How does a small helical protein cover exposed, greasy strands while also satisfying the polar and charged groups around them? That is the problem posed by our target, a glyoxalase/fosfomycin resistance/dioxygenase domain-containing protein from Propionibacteriales.

Here is the target sequence: MSQLTHDIDGDGTQMRTAKDFRLVAINIGVDSNAQLDAACAFWGKVLGAELEDWGSPSRQVVLGKGEAVGFLNIRVRSADEPHFGHTSAFGLGVVGLDETHGRALAAGATEHYPPTDGENMPRHSLIEDSVGNRVVLWEGSR

We start from this 64-residue minibinder: MSELEKYLLRLYEKAVAQGNEPMAIIMEGLLDNYRAMGERVAEQIRAFLEQLKEDTSFDMGEIP

A model of the two together, with the target as the first chain:
Amino acid sequence: MSQLTHDIDGDGTQMRTAKDFRLVAINIGVDSNAQLDAACAFWGKVLGAELEDWGSPSRQVVLGKGEAVGFLNIRVRSADEPHFGHTSAFGLGVVGLDETHGRALAAGATEHYPPTDGENMPRHSLIEDSVGNRVVLWEGSR
Amino acid sequence: MSELEKYLLRLYEKAVAQGNEPMAIIMEGLLDNYRAMGERVAEQIRAFLEQLKEDTSFDMGEIP
Repeated sequence: MSQLTHDIDGDGTQMRTAKDFRLVAINIGVDSNAQLDAACAFWGKVLGAELEDWGSPSRQVVLGKGEAVGFLNIRVRSADEPHFGHTSAFGLGVVGLDETHGRALAAGATEHYPPTDGENMPRHSLIEDSVGNRVVLWEGSR
Repeated sequence: MSELEKYLLRLYEKAVAQGNEPMAIIMEGLLDNYRAMGERVAEQIRAFLEQLKEDTSFDMGEIP
């Protein structure tokens, strides 16, 4: 498969790559190709990366670096799938929480709360993505 | 139920019991991911958990 992250500096803005994110393999299920396109647009803006087409109706970006590589996969649910990604909740470790949170809002996220400190949590925020997943963004170390 | 799934469930329940909603959300996501992908993602989940353990004071015990 082709490289999952790419910087294009056509307007003088440096895009972040997917390597600035920590995620395990997360499946986001959607109900139509229109929802797939919208979710991919949202997450492309948040991650600063294009999600690659993996053939059938799913898109994926590989996240992380070295041996600790994860991915975000968005696919249209199949009625015959023995399992499927369900809209729910997950965490995404990021480098540059304020910037990532800002990109999420600019991409249309619902803000549950802005970046904050908490007990037994790194600095974090809570958003809701375009399909209703609750997403904790937390300031991860590299 | 595998040891990793039992572990994730215990952390989820612990986070809920402490009122630690963001940690509960993180564990819910890992649990959903493991249930969907099984052993294919177990090493990635372990690596994620080790990194999270370094970033938080949430007591995670020994990762199986």

Every structure and binding outcome here is a prediction, with no affinity measurement behind it.

The binder meets the target mainly through its second and third helices and the loop that follows. Each step makes one or more swaps in the binder and is compared with the reference, our best design so far.

## Step 1: Positions 25 and 55

I25T/D55G is predicted to weaken binding sharply. In helix 2, Ile25 rests against the target's Ala89, Phe90, Leu126 and Val136, while Asp55 in helix 3 hydrogen-bonds to target Ser141. The variant yields no reliable complex. Threonine offers less hydrophobic surface and glycine removes a side chain, so either could be responsible.

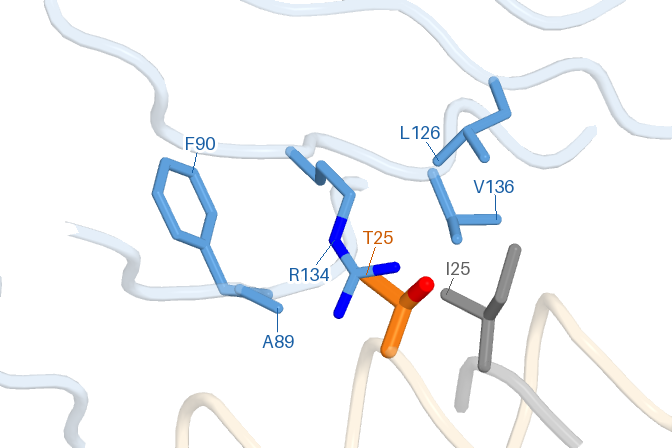
I25T, with the old side chain gray, the new one orange, and target residues including Ala89, Leu126 and Val136 blue. Only one of the repeated predictions is pictured each time, with dashes for its possible hydrogen bonds; the text counts only contacts that most of the models share.

## Step 2: Positions 26 and 52

I26A/L52Y is predicted to impair binding severely. The binder's Ile26 and Leu52 both lean on target Trp138, and Ile26 also reaches target Met121 and Val136. Alanine may leave a cavity, or tyrosine may crowd the tryptophan, but we have no trustworthy pose to inspect.

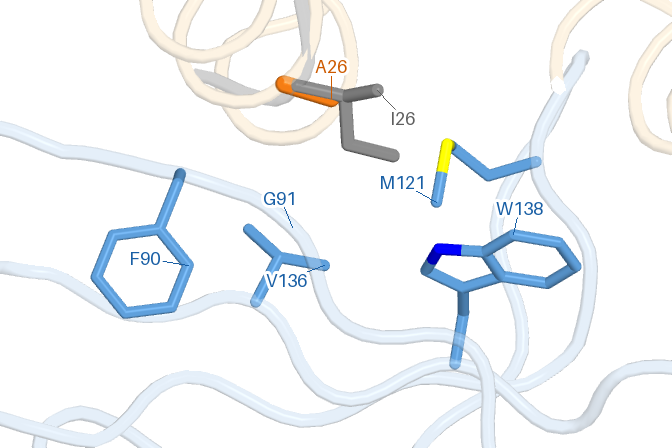
I26A laid onto the reference pose, near target Met121, Val136 and Trp138.

## Step 3: Position 33

N33M alone is predicted to weaken binding greatly. Asn33, on helix 2, hydrogen-bonds to the backbone of target Ala25. Methionine lacks the amide for that bond, which may be why the variant cannot be placed with confidence.

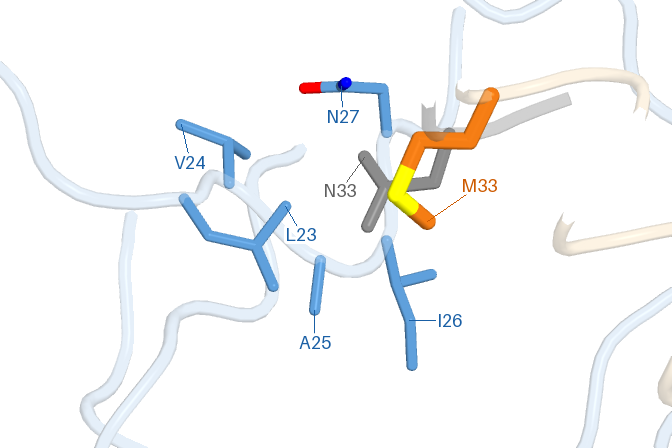
N33M beside target Ala25, Ile26 and Asn27.

## Step 4: Position 33 again

N33Q is predicted to improve binding, and it becomes the reference. The longer amide gives up the backbone bond and only grazes the target's Ile26, Asn27, His86 and Thr87. Elsewhere, binder Asp55 gains a hydrogen bond to target Trp138, while binder Ile25 and Ile26 lose some packing. These mixed changes do not clearly explain the gain.

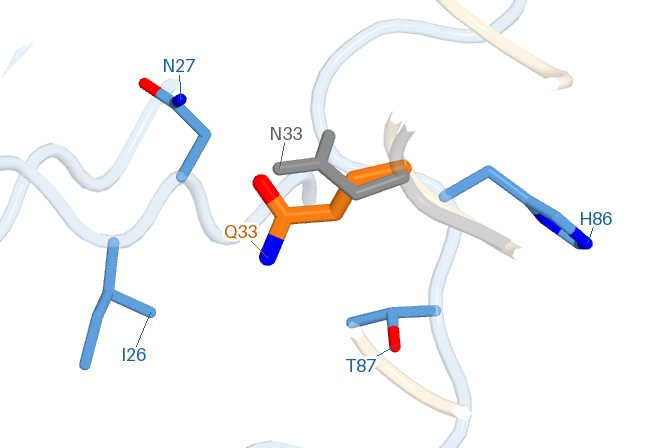
N33Q near target Asn27, His86 and Thr87, with the old binder laid onto the new pose.

## Step 5: Positions 23, 25 and 51

Together, M23I/I25V/Q51P are predicted to impair binding badly, and no dependable pose emerges. Binder Met23 covers target Met121, Ile25 meets target Leu126 and Val136, and Gln51 hardly reaches the target. Proline could disrupt helix 3, though the swaps are not separated here.

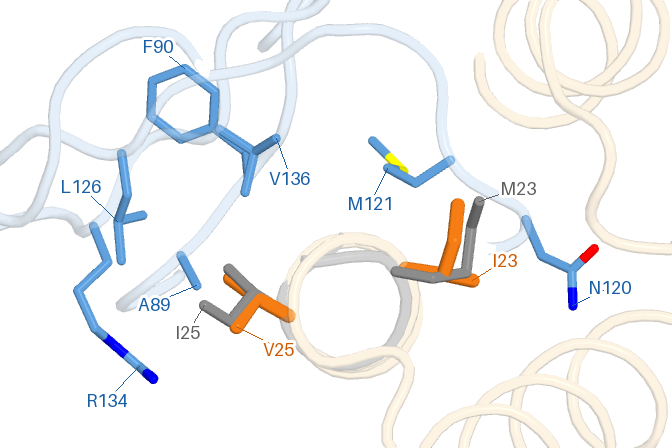
I25V and M23I laid onto the reference pose, near target Met121, Leu126 and Val136.

## Step 6: Positions 47 and 52

A47K/L52F, both in helix 3, is predicted to weaken binding. Lys47 trades alanine's contact with target Val24 for a salt bridge to target Glu67, and Phe52 stays on target Trp138. Some helix 2 packing returns, but the losses include binder Glu28's salt bridge to target Arg134 and binder Phe48's contact with target Gly91. Those costs may outweigh the gains.

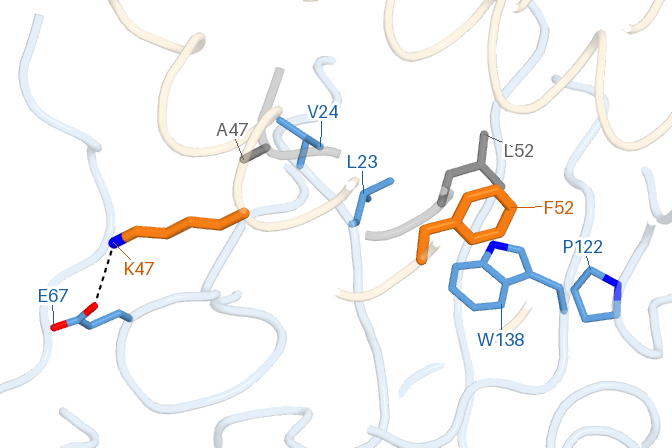
L52F and A47K with target Val24, Glu67 and Trp138.

## Step 7: Positions 23 and 47

M23I/A47V is predicted to strengthen binding, so we carry both forward. Ile23 keeps the contact with target Met121, while position 47 shifts from target Val24 to Leu23. Binder Ile26 and Ala36 gain packing, and Phe58 gains a backbone hydrogen bond to target Asn120 as binder Asn20 loses its bond there. The interface may settle more snugly, but neither swap earns sole credit.

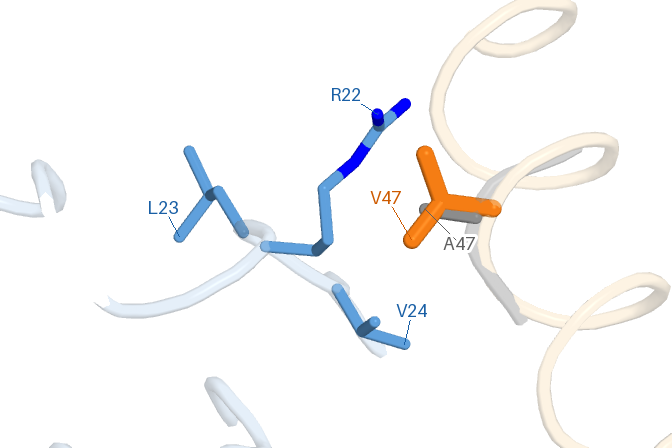
A47V beside target Arg22, Leu23 and Val24.

## Step 8: Positions 33 and 58

Q33D/F58I is predicted to impair binding. In the current reference, Gln33 hydrogen-bonds to target Asn27, whereas the shorter aspartate lies against target His86. Ile58 still touches target Asn120, but binder positions 56, 57 and 58 all lose their hydrogen bonds to it. Either region could account for the decline.

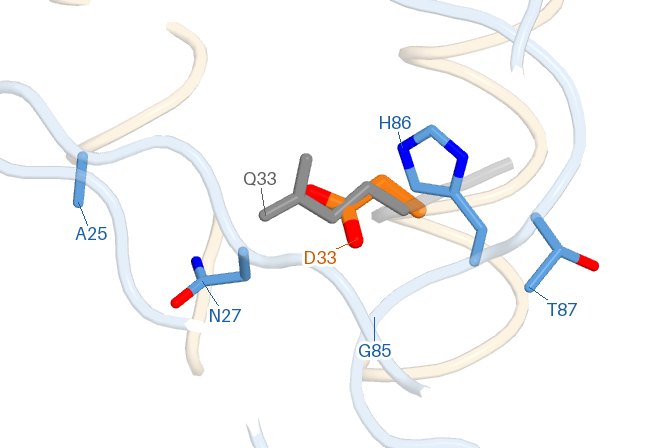
Q33D with target Asn27 and His86.

## Step 9: Positions 33, 47 and 51

Q33E/V47W/Q51R is predicted to improve binding, giving us a new reference. Glutamate has glutamine's reach and keeps the bond to target Asn27. Trp47 lays its broad ring on target Val69, where valine touched target Leu23. Arg51 sits near target Arg22, an apparently unfavorable pairing of like charges, so we cannot assume every swap helps.

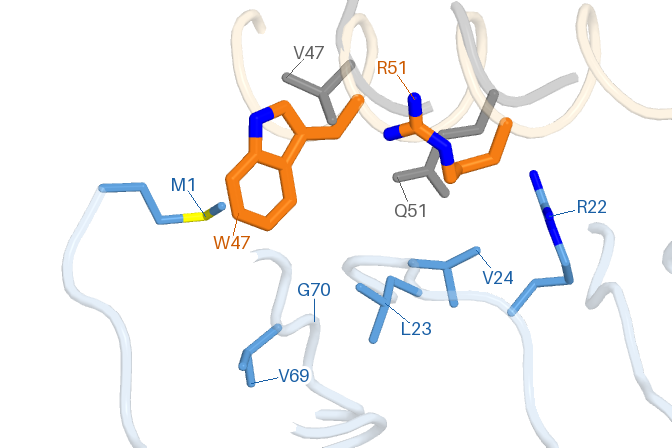
V47W and Q51R with target Arg22, Leu23 and Val69.

## Step 10: Positions 25, 32 and 55

I25L/D32L/D55E is predicted to weaken binding substantially. Leu25 keeps isoleucine's partners and adds target Ala89. However, Leu32 in helix 2 forfeits aspartate's hydrogen bond to target Ser88. Glu55 retains some bonds but loses the one to target Ser141's side chain, along with packing on target Trp138. The lost polar contacts are plausible causes.

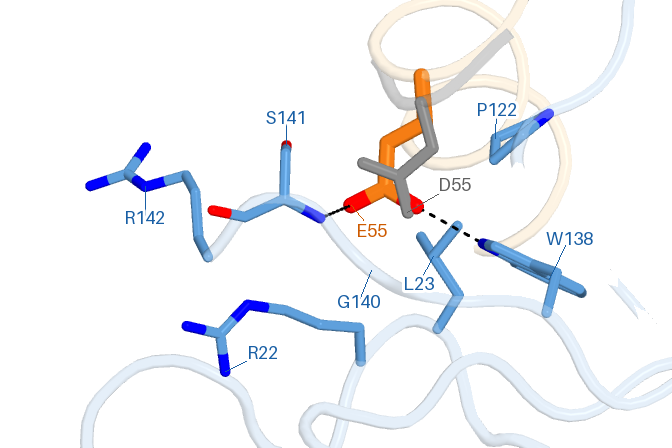
D55E among target Trp138, Gly140 and Ser141.

## Step 11: Positions 26, 32 and 55

I26N/D32R/D55M is predicted to impair binding heavily, leaving no credible complex. Asn26 would put a polar group against the target's Gly91, Val136 and Trp138. The other swaps remove the aspartates that bond to target Ser88 and Ser141, so all three are suspects.

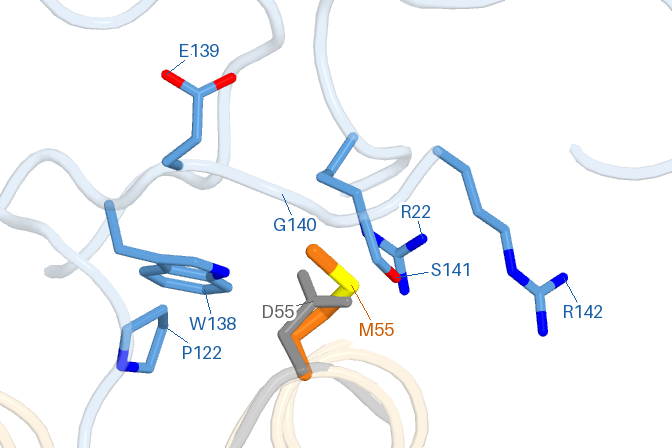
D55M laid onto the reference pose, near target Trp138 and Ser141.

## Step 12: Positions 26, 51 and 57

With I26M/R51A/S57D, predicted binding is about unchanged, and the reference stays. Flexible Met26 keeps isoleucine's contacts and adds target Met121. Ala51 touches target Arg22 without the like charge, while Asp57 loses serine's hydrogen bond to target Asn120. Gains and losses may cancel.

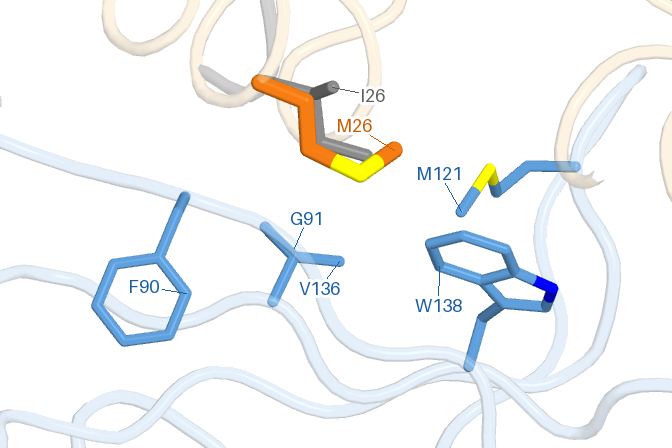
I26M with target Gly91, Met121, Val136 and Trp138.

## Step 13: Position 58

F58W is predicted to leave binding much the same, and is not kept. In this binder loop, packing against target Asn120 replaces a backbone hydrogen bond to it. Either aromatic residue seems acceptable.

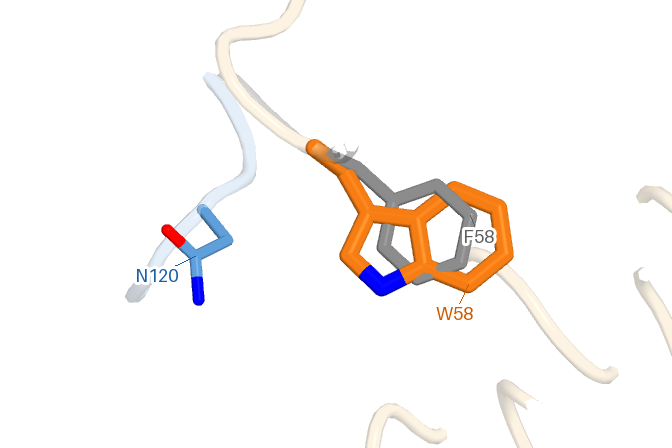
F58W beside target Asn120.

## Step 14: Position 29

G29S is predicted to weaken binding drastically. Gly29, in helix 2, only brushes target Thr87 and Ala89, yet serine gives no reliable pose. The helix probably passes too close to admit this side chain, so a position with few contacts can still matter.

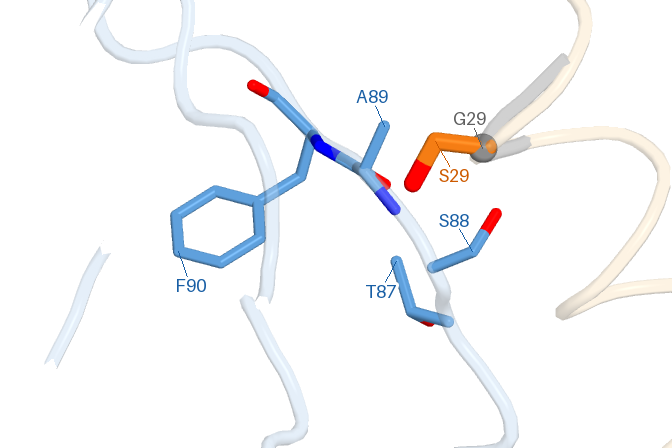
G29S laid onto the reference pose, near target Thr87, Ser88 and Ala89.

## Step 15: Positions 26, 37 and 51

I26W/M37H/R51Q is predicted to impair binding severely, with no convincing placement. Earlier references accommodate Gln51, which points toward the other swaps. Trp26 may be too bulky beside target Val136 and Trp138, and His37 may not reproduce methionine's packing on target Phe84.

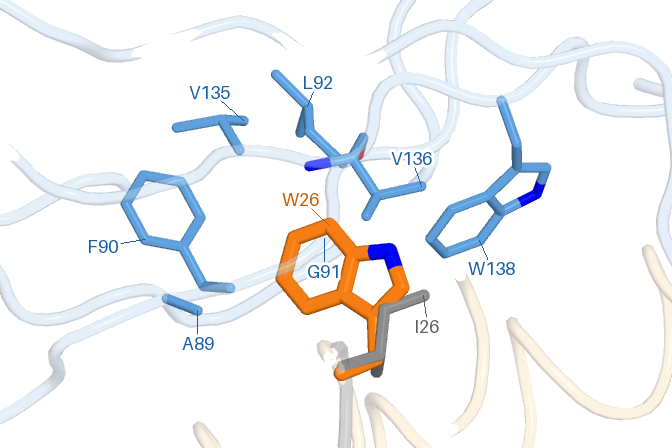
I26W laid onto the reference pose, near target Gly91, Val136 and Trp138.

## Step 16: Positions 18, 33 and 51

Q18A/E33D/R51H is predicted to weaken binding greatly. Ala18, in helix 1, loses only a glancing contact with target Asn120, and His51 skims target Arg22. Asp33 again lies on target His86 without bonding to Asn27. This suggests that reach matters more than charge at 33, although aspartate is never tested alone.

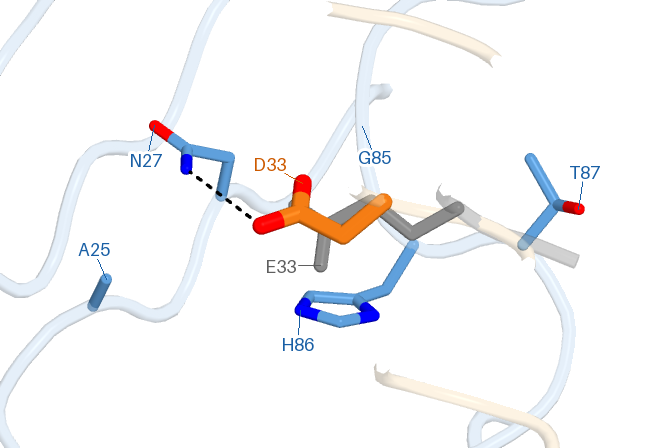
E33D with target Asn27 and His86.

## Step 17: Positions 28, 55 and 57

E28H/D55F/S57G is predicted to impair binding sharply. The swaps remove side chains that form a salt bridge with target Arg134 and hydrogen bonds with target Trp138, Ser141 and Asn120. Without a dependable pose, we cannot divide the cost among them.

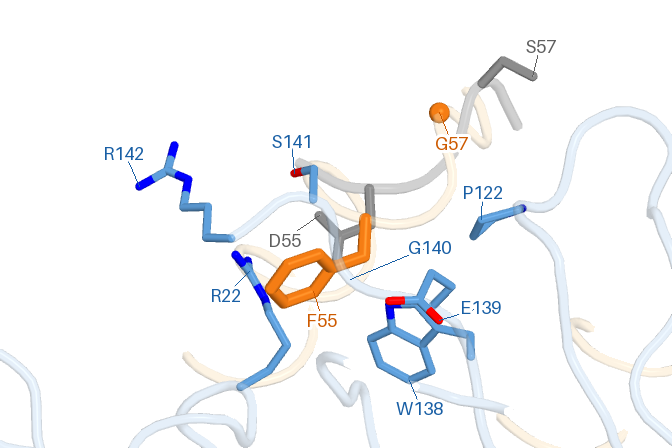
D55F and S57G laid onto the reference pose, with target Trp138, Gly140 and Ser141.

## What the target asks for

The best design comes from step 9. It carries M23I/N33E/A47W/Q51R relative to the start and is predicted to bind far better, in a confidently modelled complex.

Its sequence is: MSELEKYLLRLYEKAVAQGNEPIAIIMEGLLDEYRAMGERVAEQIRWFLERLKEDTSFDMGEIP

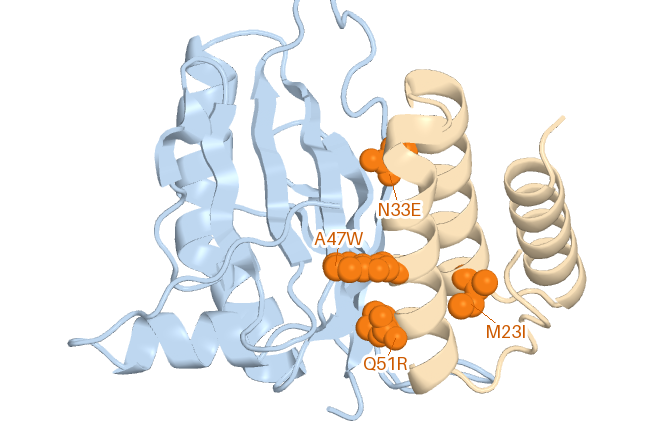
The final complex, with the target pale blue, the binder pale orange and side chains changed from the start as orange spheres.

The predictions favor a hydrophobic center, with binder Pro22, Ile23, Ile25, Ile26, Phe48 and Leu52 covering the target's Met121, Leu126, Val136 and Trp138. In the binder, position 26 appears to suit a medium-sized nonpolar side chain, 29 favors glycine, and 47 accommodates valine or tryptophan at the edge.

Around that center, they favor polar groups of suitable reach: glutamate or glutamine at 33 for target Asn27, Glu28 for target Arg134, Asp32 for target Ser88, and Asp55 for target Trp138 and Ser141. The binder's loop at 56 to 58 adds hydrogen bonds to target Asn120.

The clearest things to avoid are serine at 29 and methionine at 33. With less certainty, since these swaps come in combinations, the predictions also disfavor aspartate at 33, proline in helix 3, replacing Asp55, and tiny, polar or very bulky residues at 26.